# Redesigning a nanobody's contacts with a bacterial HxlR-type protein

The target is an HTH hxlR-type domain-containing protein from bacteria.

Target sequence: MFEHMSYEEFKHYAGQEESCCISSCMVMKTLQLLGGKWRLLVLYQLAKRPSYRFGELRRSIPNITNTMLTNTLRELEEAGLVHREQFNEIPPHVEYSITDMGKDLFPVFFEMARWGSRYFSES

Starting nanobody, numbered sequentially along the chain: QVQLVESGGGLVQAGGSLRLSCAASGSISKFFIVGWYRQAPGKERELVAAIFIWFDITYYADSVKGRFTISRDNAKNTVYLQMNSLKPEDTAVYYCAASKDFDEFDYWGQGTQVTVSS

The predicted pose of the binder on its target:
Amino acid sequence: MFEHMSYEEFKHYAGQEESCCISSCMVMKTLQLLGGKWRLLVLYQLAKRPSYRFGELRRSIPNITNTMLTNTLRELEEAGLVHREQFNEIPPHVEYSITDMGKDLFPVFFEMARWGSRYFSES
Amino acid sequence: QVQLVESGGGLVQAGGSLRLSCAASGSISKFFIVGWYRQAPGKERELVAAIFIWFDITYYADSVKGRFTISRDNAKNTVYLQMNSLKPEDTAVYYCAASKDFDEFDYWGQGTQVTVSS
């Protein structure tokens, strides 16, 4: 819907009683998927490398605790944004990576960053 | 201290093709995203295409979708912009840009001129 819509077209569309609910639900659903203090930060870190071990990821995110990271990774895995792979070796280890669904969010994040840099940049 | 150097610009007739290269003096795998901007005379600089280095997700401005393709070769530390079906309105200076995260592009090349004649 919004891929090729101008702001004026969006204003007209969003002003329609029926269309307002549909647009709000999709945007709100996406924000809810990414909500909370840690989900976006974890996804951002995961995008920097093909995969991470738990300890590597924890050290990359300031002030995150083991419990917070564990819960965030579980939520992201349940949402289909993160893949957890266990490797059979001794001792076994686990790696986390972004799924194709998770990768598809990054053009959205890029547009958000471009918007932010226009209005929030410091010289 | 990575430097970006563009090449491959020049004069071409409408409907023709050019391939721009952006060579990095160091590893491009340290960048999160690399992109191409262009600036026509009297106009603002605009993003044309970008590529997320680690997972090959690409972004294109609507004006170039289907005509331009961004790609990379990590072994050569180079990002390419293949420009097909060129139009006079594609005439601009094309800049390679890169960032180590989602923030502003902090690394810029000097630009290469592309001129498309009718």
């Amino acid at each position: 819907m919004f891929e090729h819509m101008s702001y004026e077209e969006f204003k007209h569309y969003a002003g329609q009683e029926e269309s307002c609910c549909i647009s709000s639900c999709m945007v709100m659903k996406t924000l809810q998927l990414l909500g909370g203090k840690w989900r976006l930060l974890v996804l951002y870190q995961l995008a920097k490398r093909p995969s991470y071990r738990f300890g590597e990821l924890r050290r990359s995110i300031p002030n995150i605790t083991n419990t917070m990271l564990t819960n965030t990774l579980r939520e992201l895995e349940e949402a289909g944004l993160v893949h957890r792979e266990q490797f059979n070796e001794i001792p076994p280890h686990v790696e986390y990576s972004i799924t194709d669904m998770g990768k598809d969010l990054f053009p959205v994040f890029f547009e958000m960053a471009r918007w932010g840099s226009r209005y929030f940049s410091e010289s | 201290q990575v430097q970006l150097v563009e090449s491959g610009g020049g004069l071409v007739q409408a409907g023709g093709s050019l391939r721009l290269s952006c060579a990095a003096s160091g590893s491009i795998s340290k960048f999160f995203i690399v992109g191409w901007y262009r600036q026509a005379p009297g106009k603002e600089r605009e993003l044309v295409a970008a590529i997320f280095i680690w997972f090959d997700i690409t972004y294109y401005a609507d004006s170039v979708k289907g005509r331009f393709t961004i790609s990379r070769d990590n072994a050569k530390n180079t990002v390419y912009l293949q420009m097909n079906s060129l139009k006079p309105e594609d005439t601009a200076v094309y800049y390679c840009a890169a960032s180590k995260d989602f923030d502003e592009f902090d690394y810029w090349g000097q630009g290469t001129q592309v001129t498309v004649s009718s």

Every structure and binding effect described here is computed, not measured, and may turn out to be wrong.

## CDR2, the second binding loop

What happens if isoleucine 57, in the binder's CDR2 loop, becomes glutamate? The swap from isoleucine 57 to glutamate is predicted to destabilize the complex, so the parent sequence stays as it was. The model can't place either binder reliably on the target, so there are no trustworthy contacts to compare. What is certain is the change in character: a greasy side chain gives way to a negatively charged one, which may suit this position less well.

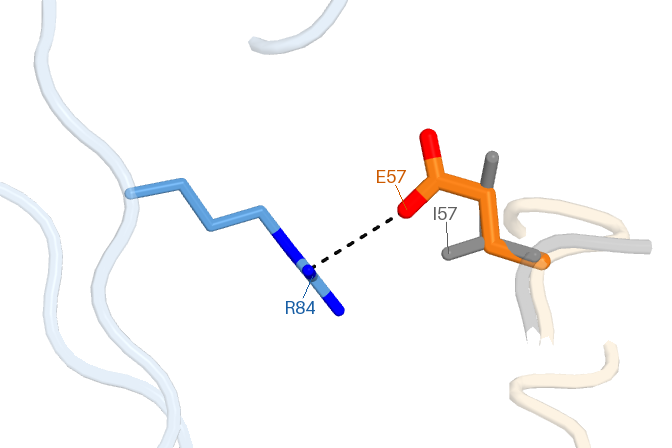
Isoleucine 57 to glutamate, with the old side chain gray, the new one orange and the target's Arg84 blue; the old binder is laid onto the new pose. These views use one predicted model apiece and draw its polar contacts as dashes; the text goes by what most predictions agree on, which may be fewer bonds.

Does the same loop need the full bulk of its tryptophan? Changing tryptophan 54 to phenylalanine is expected to leave affinity about where it was, and the parent sequence is kept. Both side chains are large and aromatic, which may be why so little changes, though neither has a dependable position against the target.

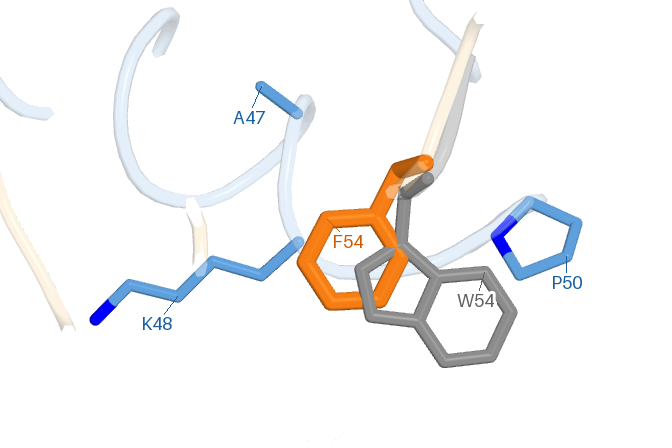
Tryptophan 54 to phenylalanine, near Ala47, Lys48 and Pro50 of the target.

Can Tyr59, at the far end of CDR2, be replaced by a small polar residue? With tyrosine 59 to asparagine, the variant is a poorer predicted binder, and the parent sequence is unchanged. Asparagine has no aromatic ring, a plausible reason for the loss. Without a settled pose before or after, the contacts can't confirm it.

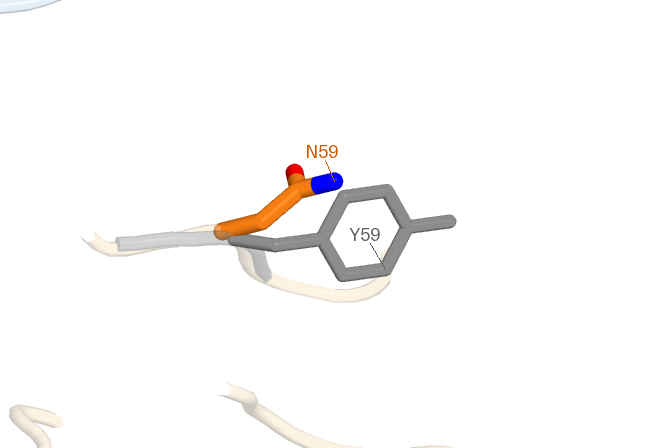
Tyrosine 59 to asparagine, with the old binder laid onto the new pose and no target residue close enough to be drawn.

## CDR1 and CDR2 together

What if isoleucine 33 to tryptophan, in CDR1, is combined with isoleucine 57 to glutamate? This pair is expected to reduce affinity, and neither swap is carried forward. The glutamate was already unfavorable by itself, so the larger ring at position 33 doesn't rescue it. Whether the tryptophan helps or harms can't be told from the pair, and the poses are too uncertain to say more.

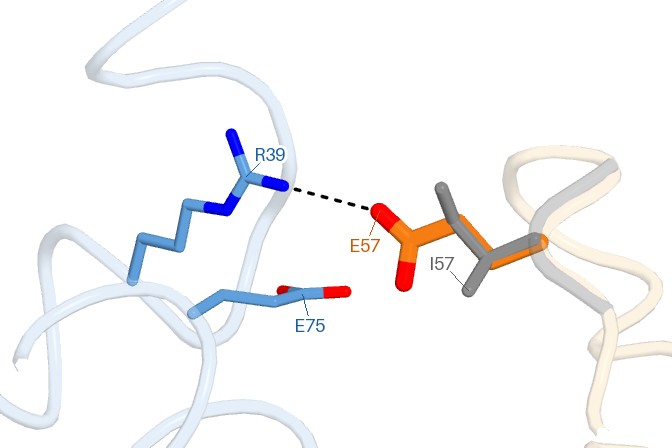
Isoleucine 57 to glutamate in the paired variant, near Arg39 and Glu75 of the target, with the old binder laid onto the new pose.

## CDR3, the third binding loop

Does the negative charge of the binder's Asp101 matter? Aspartate 101 to serine makes almost no difference to predicted binding, so the parent sequence stands. Serine is smaller and uncharged but still polar, and that shared polarity may be enough here. No reliable contact is available for either residue.

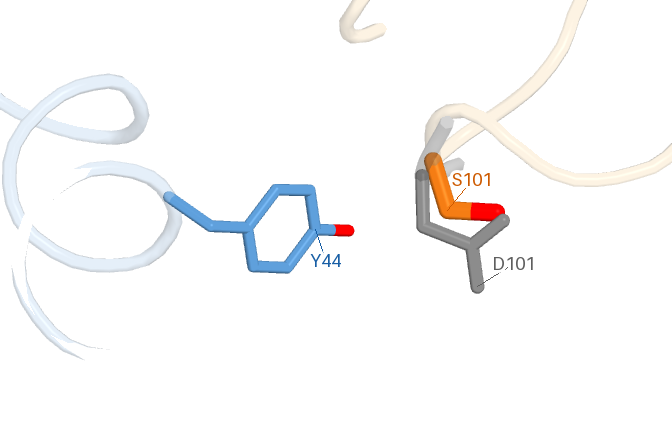
Aspartate 101 to serine, near the target's Tyr44.

And what of Glu104, a little further along the loop, when glutamate 104 becomes proline? The variant is predicted to bind about as well as its parent, which is retained. Proline removes a charge and stiffens the chain, yet neither change seems to count for much. The unsettled pose leaves the reason open.

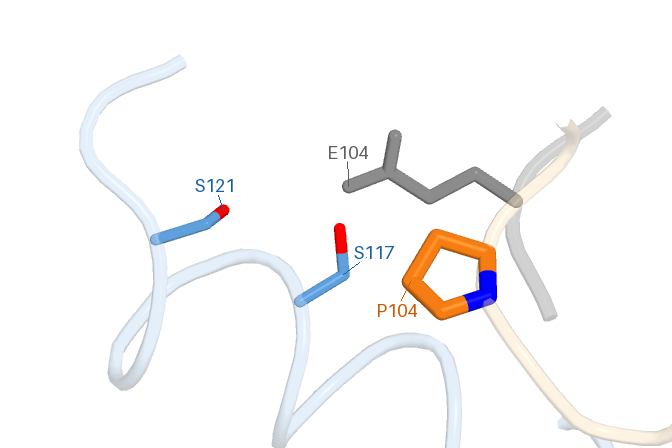
Glutamate 104 to proline, near Ser117 and Ser121 of the target.

## CDR2 again, from residue 50 to residue 59

Is there room for a larger greasy side chain at the start of CDR2? Alanine 50 to leucine is neither a clear gain nor a clear loss in the predictions, and the parent sequence remains in place. Both residues are nonpolar, so the swap mainly adds size. The model offers no firm contact at this position to show where that extra bulk goes.

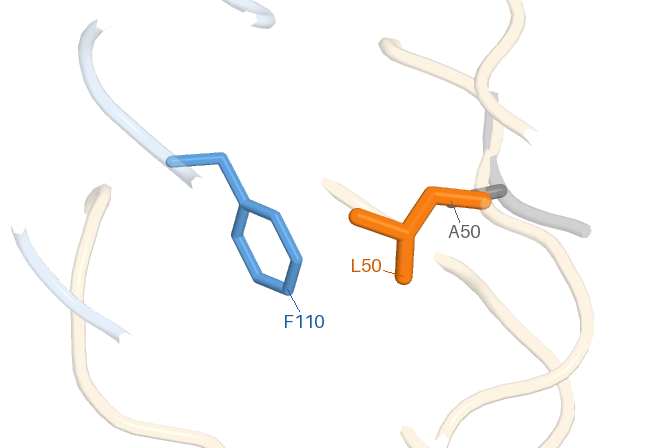
Alanine 50 to leucine, near the target's Phe110.

How does CDR2 respond when two of its aromatic residues change at once, phenylalanine 52 to methionine and tyrosine 59 to histidine? Together they are predicted to destabilize the complex, and both are dropped. The pair gives up a phenyl ring and a phenol, which may weaken the loop's greasy character, but the result can't be divided between them. Again, no pose is firm enough to compare.

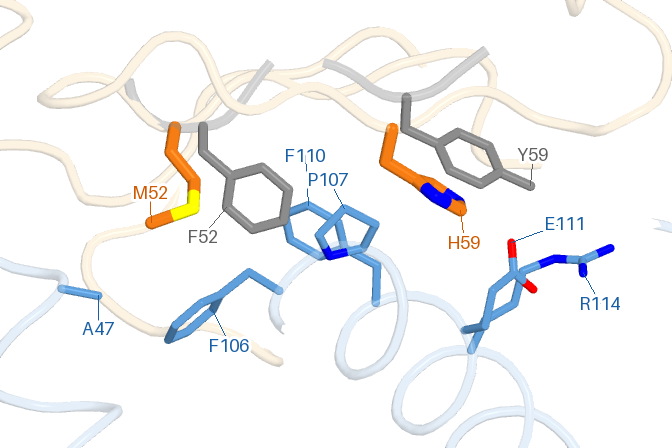
Phenylalanine 52 to methionine and tyrosine 59 to histidine, near Ala47, Phe106, Pro107, Phe110, Glu111 and Arg114 of the target.

Could a stiffer backbone help, with threonine 58 to proline? This variant is a better predicted binder, and proline 58 is carried forward into the parent sequence. The model now settles on a usable arrangement, yet Pro58 itself has no lasting contact with the target. Proline restricts the backbone, so it may act indirectly by favoring a useful loop shape; the contacts alone don't explain the gain.

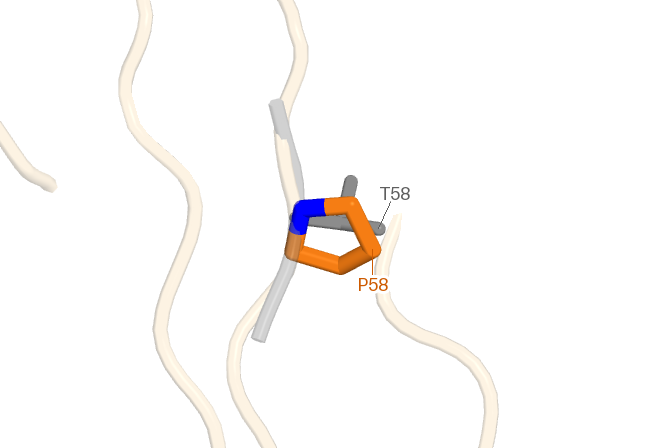
Threonine 58 to proline, with no target residue close enough to be drawn.

## The greasy patch shared by CDR1 and CDR2

With a pose to work from, can two phenylalanines each take on a hydroxyl group: phenylalanine 32 to tyrosine in CDR1 and phenylalanine 55 to tyrosine in CDR2? The double variant is predicted to be far worse, and the parent sequence keeps both phenylalanines. In the parent, Phe32 rests against the target's Tyr44, Ala47 and Phe106, while Phe55 touches Ala47, Lys103 and Phe106. The variant loses its dependable pose. Added polarity may sit badly in this largely greasy patch, but the pair doesn't show which swap is responsible.

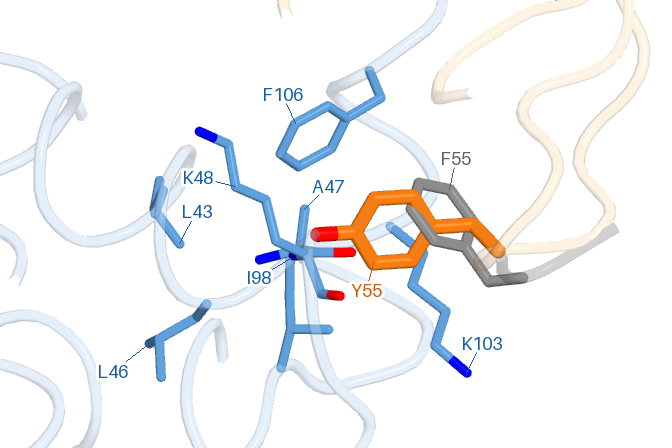
Phenylalanine 55 to tyrosine, near Leu43, Leu46, Ala47, Lys48, Ile98, Lys103 and Phe106 of the target, with the variant laid onto the earlier design's pose.

Can CDR2 manage with less bulk, through tryptophan 54 to threonine and isoleucine 57 to valine? The pair is expected to enhance affinity, and both swaps join the parent sequence. Trp54 lies against the target's Lys48, Arg49 and Pro50; Thr54 keeps the first two. Ile57 touches Lys103 and Pro107, and Val57 keeps only Pro107. Smaller side chains may fit this surface more easily, but there are fewer contacts rather than more, and the gain can't be assigned to either swap.

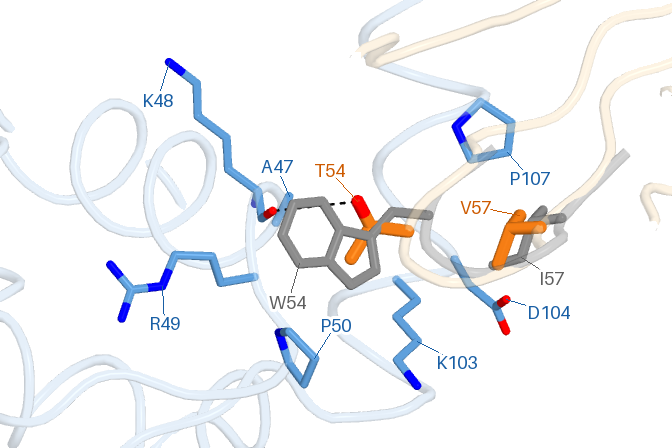
Tryptophan 54 to threonine and isoleucine 57 to valine, near Ala47, Lys48, Arg49, Pro50, Lys103, Asp104 and Pro107 of the target.

## The CDR2 edge, beside Phe110 and Pro107

What does one small hydroxyl do at position 50, when alanine 50 becomes serine? Predicted binding drops sharply, and the parent sequence keeps its alanine. Ala50 makes only a glancing contact with the target's Phe110, and the serine variant has no reliable pose. Serine is more polar, which may be unwelcome beside an aromatic ring, but so slight a contact doesn't account for so large a loss.

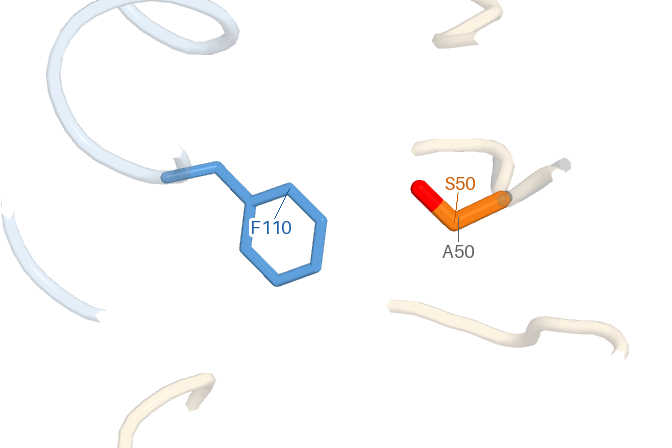
Alanine 50 to serine, near the target's Phe110.

What if charge is added at one site and removed at another, with tyrosine 59 to glutamate in CDR2 and aspartate 103 to phenylalanine in CDR3? This combination is predicted to destabilize the complex severely, so neither swap is kept. Tyr59 lies against the target's Phe110 and Glu111 and hydrogen-bonds with Glu111 and Arg114. Asp103 touches Ala113 and hydrogen-bonds with Ser117. No dependable contacts remain in the variant. A glutamate near Glu111 would put like charges close together, one possible cause, though the two swaps can't be separated.

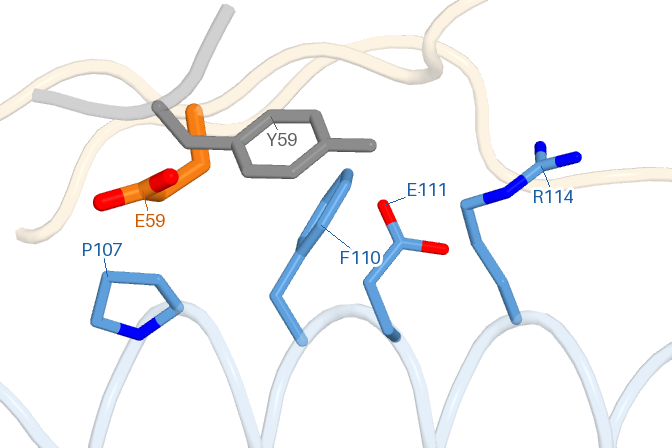
Tyrosine 59 to glutamate, near Pro107, Phe110, Glu111 and Arg114 of the target.

Would an acid be tolerated at position 57 now that the loop has a settled pose, with valine 57 to aspartate? The answer is a much poorer predicted binder, and Val57 stays in the parent sequence. Val57 rests on the target's Pro107, whereas Asp57 has no reliable placement. A charged side chain is a weak substitute for a greasy one against proline, which also fits the earlier loss with glutamate.

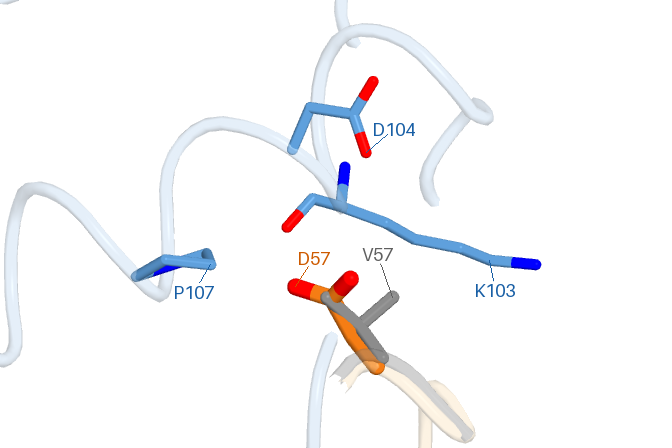
Valine 57 to aspartate, near Lys103, Asp104 and Pro107 of the target, with the variant laid onto the earlier design's pose.

## Phe32 and Phe55, one at a time

What does phenylalanine 32 to tyrosine do alone? It is expected to reduce affinity greatly, and the parent sequence again keeps Phe32. The phenylalanine's contacts with the target's Tyr44, Ala47 and Phe106 are replaced by no dependable pose. The ring is retained, so the added hydroxyl is the likely problem. This swap is enough to cause a large predicted loss, although the share due to tyrosine 55 in the earlier pair remains unknown.

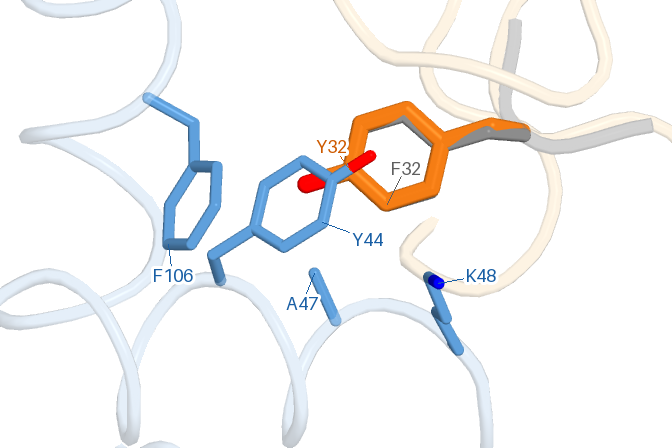
Phenylalanine 32 to tyrosine, near Tyr44, Ala47, Lys48 and Phe106 of the target.

Does position 55 need a ring at all, or will phenylalanine 55 to isoleucine do? The variant is a far better predicted binder, and isoleucine 55 enters the parent sequence. Ile55 touches the same target residues as Phe55 did: Ala47, Lys103 and Phe106. Nearby, the binder's Val57 also gains contact with Lys103. A compact, greasy side chain may simply fit better here, though the modest change in contacts doesn't fully explain so large a gain.

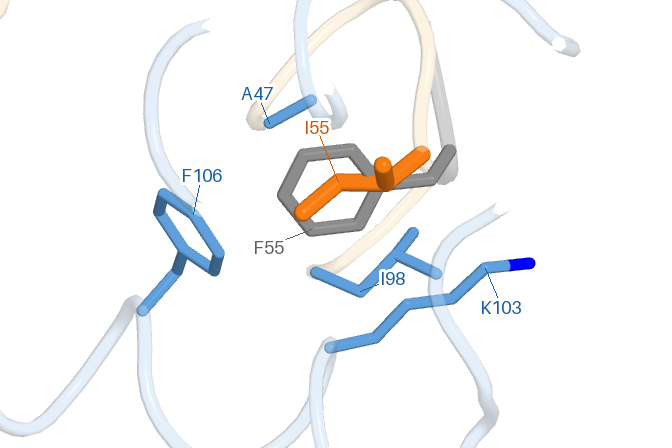
Phenylalanine 55 to isoleucine, near Ala47, Ile98, Lys103 and Phe106 of the target.

## CDR3 at the aromatic cluster

Can a charged residue stand in for the binder's Phe102, with phenylalanine 102 to glutamate? The swap is predicted to weaken binding, and Phe102 is retained. Phe102 sits against the target's Tyr44, Phe106, Phe109 and Phe110; Glu102 keeps only Tyr44. Elsewhere, the binder's Phe52 loses its contact with Pro107. A charged side chain is poorly matched to a cluster of aromatic rings, which likely explains the loss.

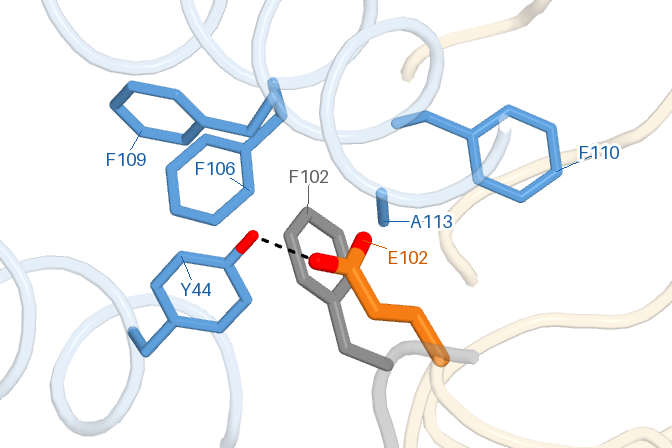
Phenylalanine 102 to glutamate, near Tyr44, Phe106, Phe109, Phe110 and Ala113 of the target.

The best design overall carries four swaps from the start: tryptophan 54 to threonine, phenylalanine 55 to isoleucine, isoleucine 57 to valine and threonine 58 to proline. It is predicted to bind far better than the starting nanobody, with moderate confidence in its interface.

Final nanobody: QVQLVESGGGLVQAGGSLRLSCAASGSISKFFIVGWYRQAPGKERELVAAIFITIDVPYYADSVKGRFTISRDNAKNTVYLQMNSLKPEDTAVYYCAASKDFDEFDYWGQGTQVTVSS

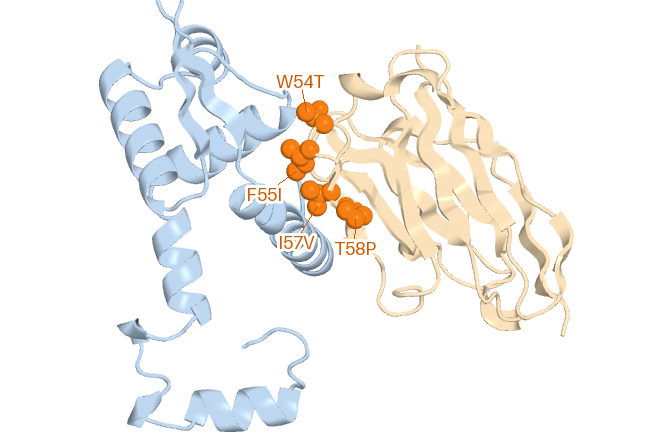
The whole final complex, with the target pale blue, the binder pale orange and the side chains that differ from the start shown as orange spheres.

## What this target wants from a binder

The predictions favor a greasy binding surface set against the target's Tyr44, Ala47, Phe106, Pro107 and Phe110, with a few polar contacts around it. Binder positions 32 and 102 are best kept as phenylalanine: a hydroxyl at 32 or a charge at 102 is costly. Position 55 favors compact, greasy isoleucine over phenylalanine; tyrosine there was tried only alongside another harmful swap. Position 57 suits valine or isoleucine, and acids should be avoided.

Tyr59 is worth keeping for its contact with Phe110 and its hydrogen bonds with Glu111 and Arg114. Asparagine is unfavorable there, while histidine and glutamate appeared only in losing pairs. Position 50 looks best left nonpolar, since serine is strongly disfavored.

Thr54 works in the final model, where its side chain hydrogen-bonds to the backbone of the target's Lys48, but its own share of the gain is unproven. Pro58 helps without touching the target, a reminder that loop shape may matter as much as contact. Positions 101 and 104 seemed tolerant, but they were tested before the pose settled. Asp101 hydrogen-bonds with Tyr44 in the final model, so that tolerance may no longer hold.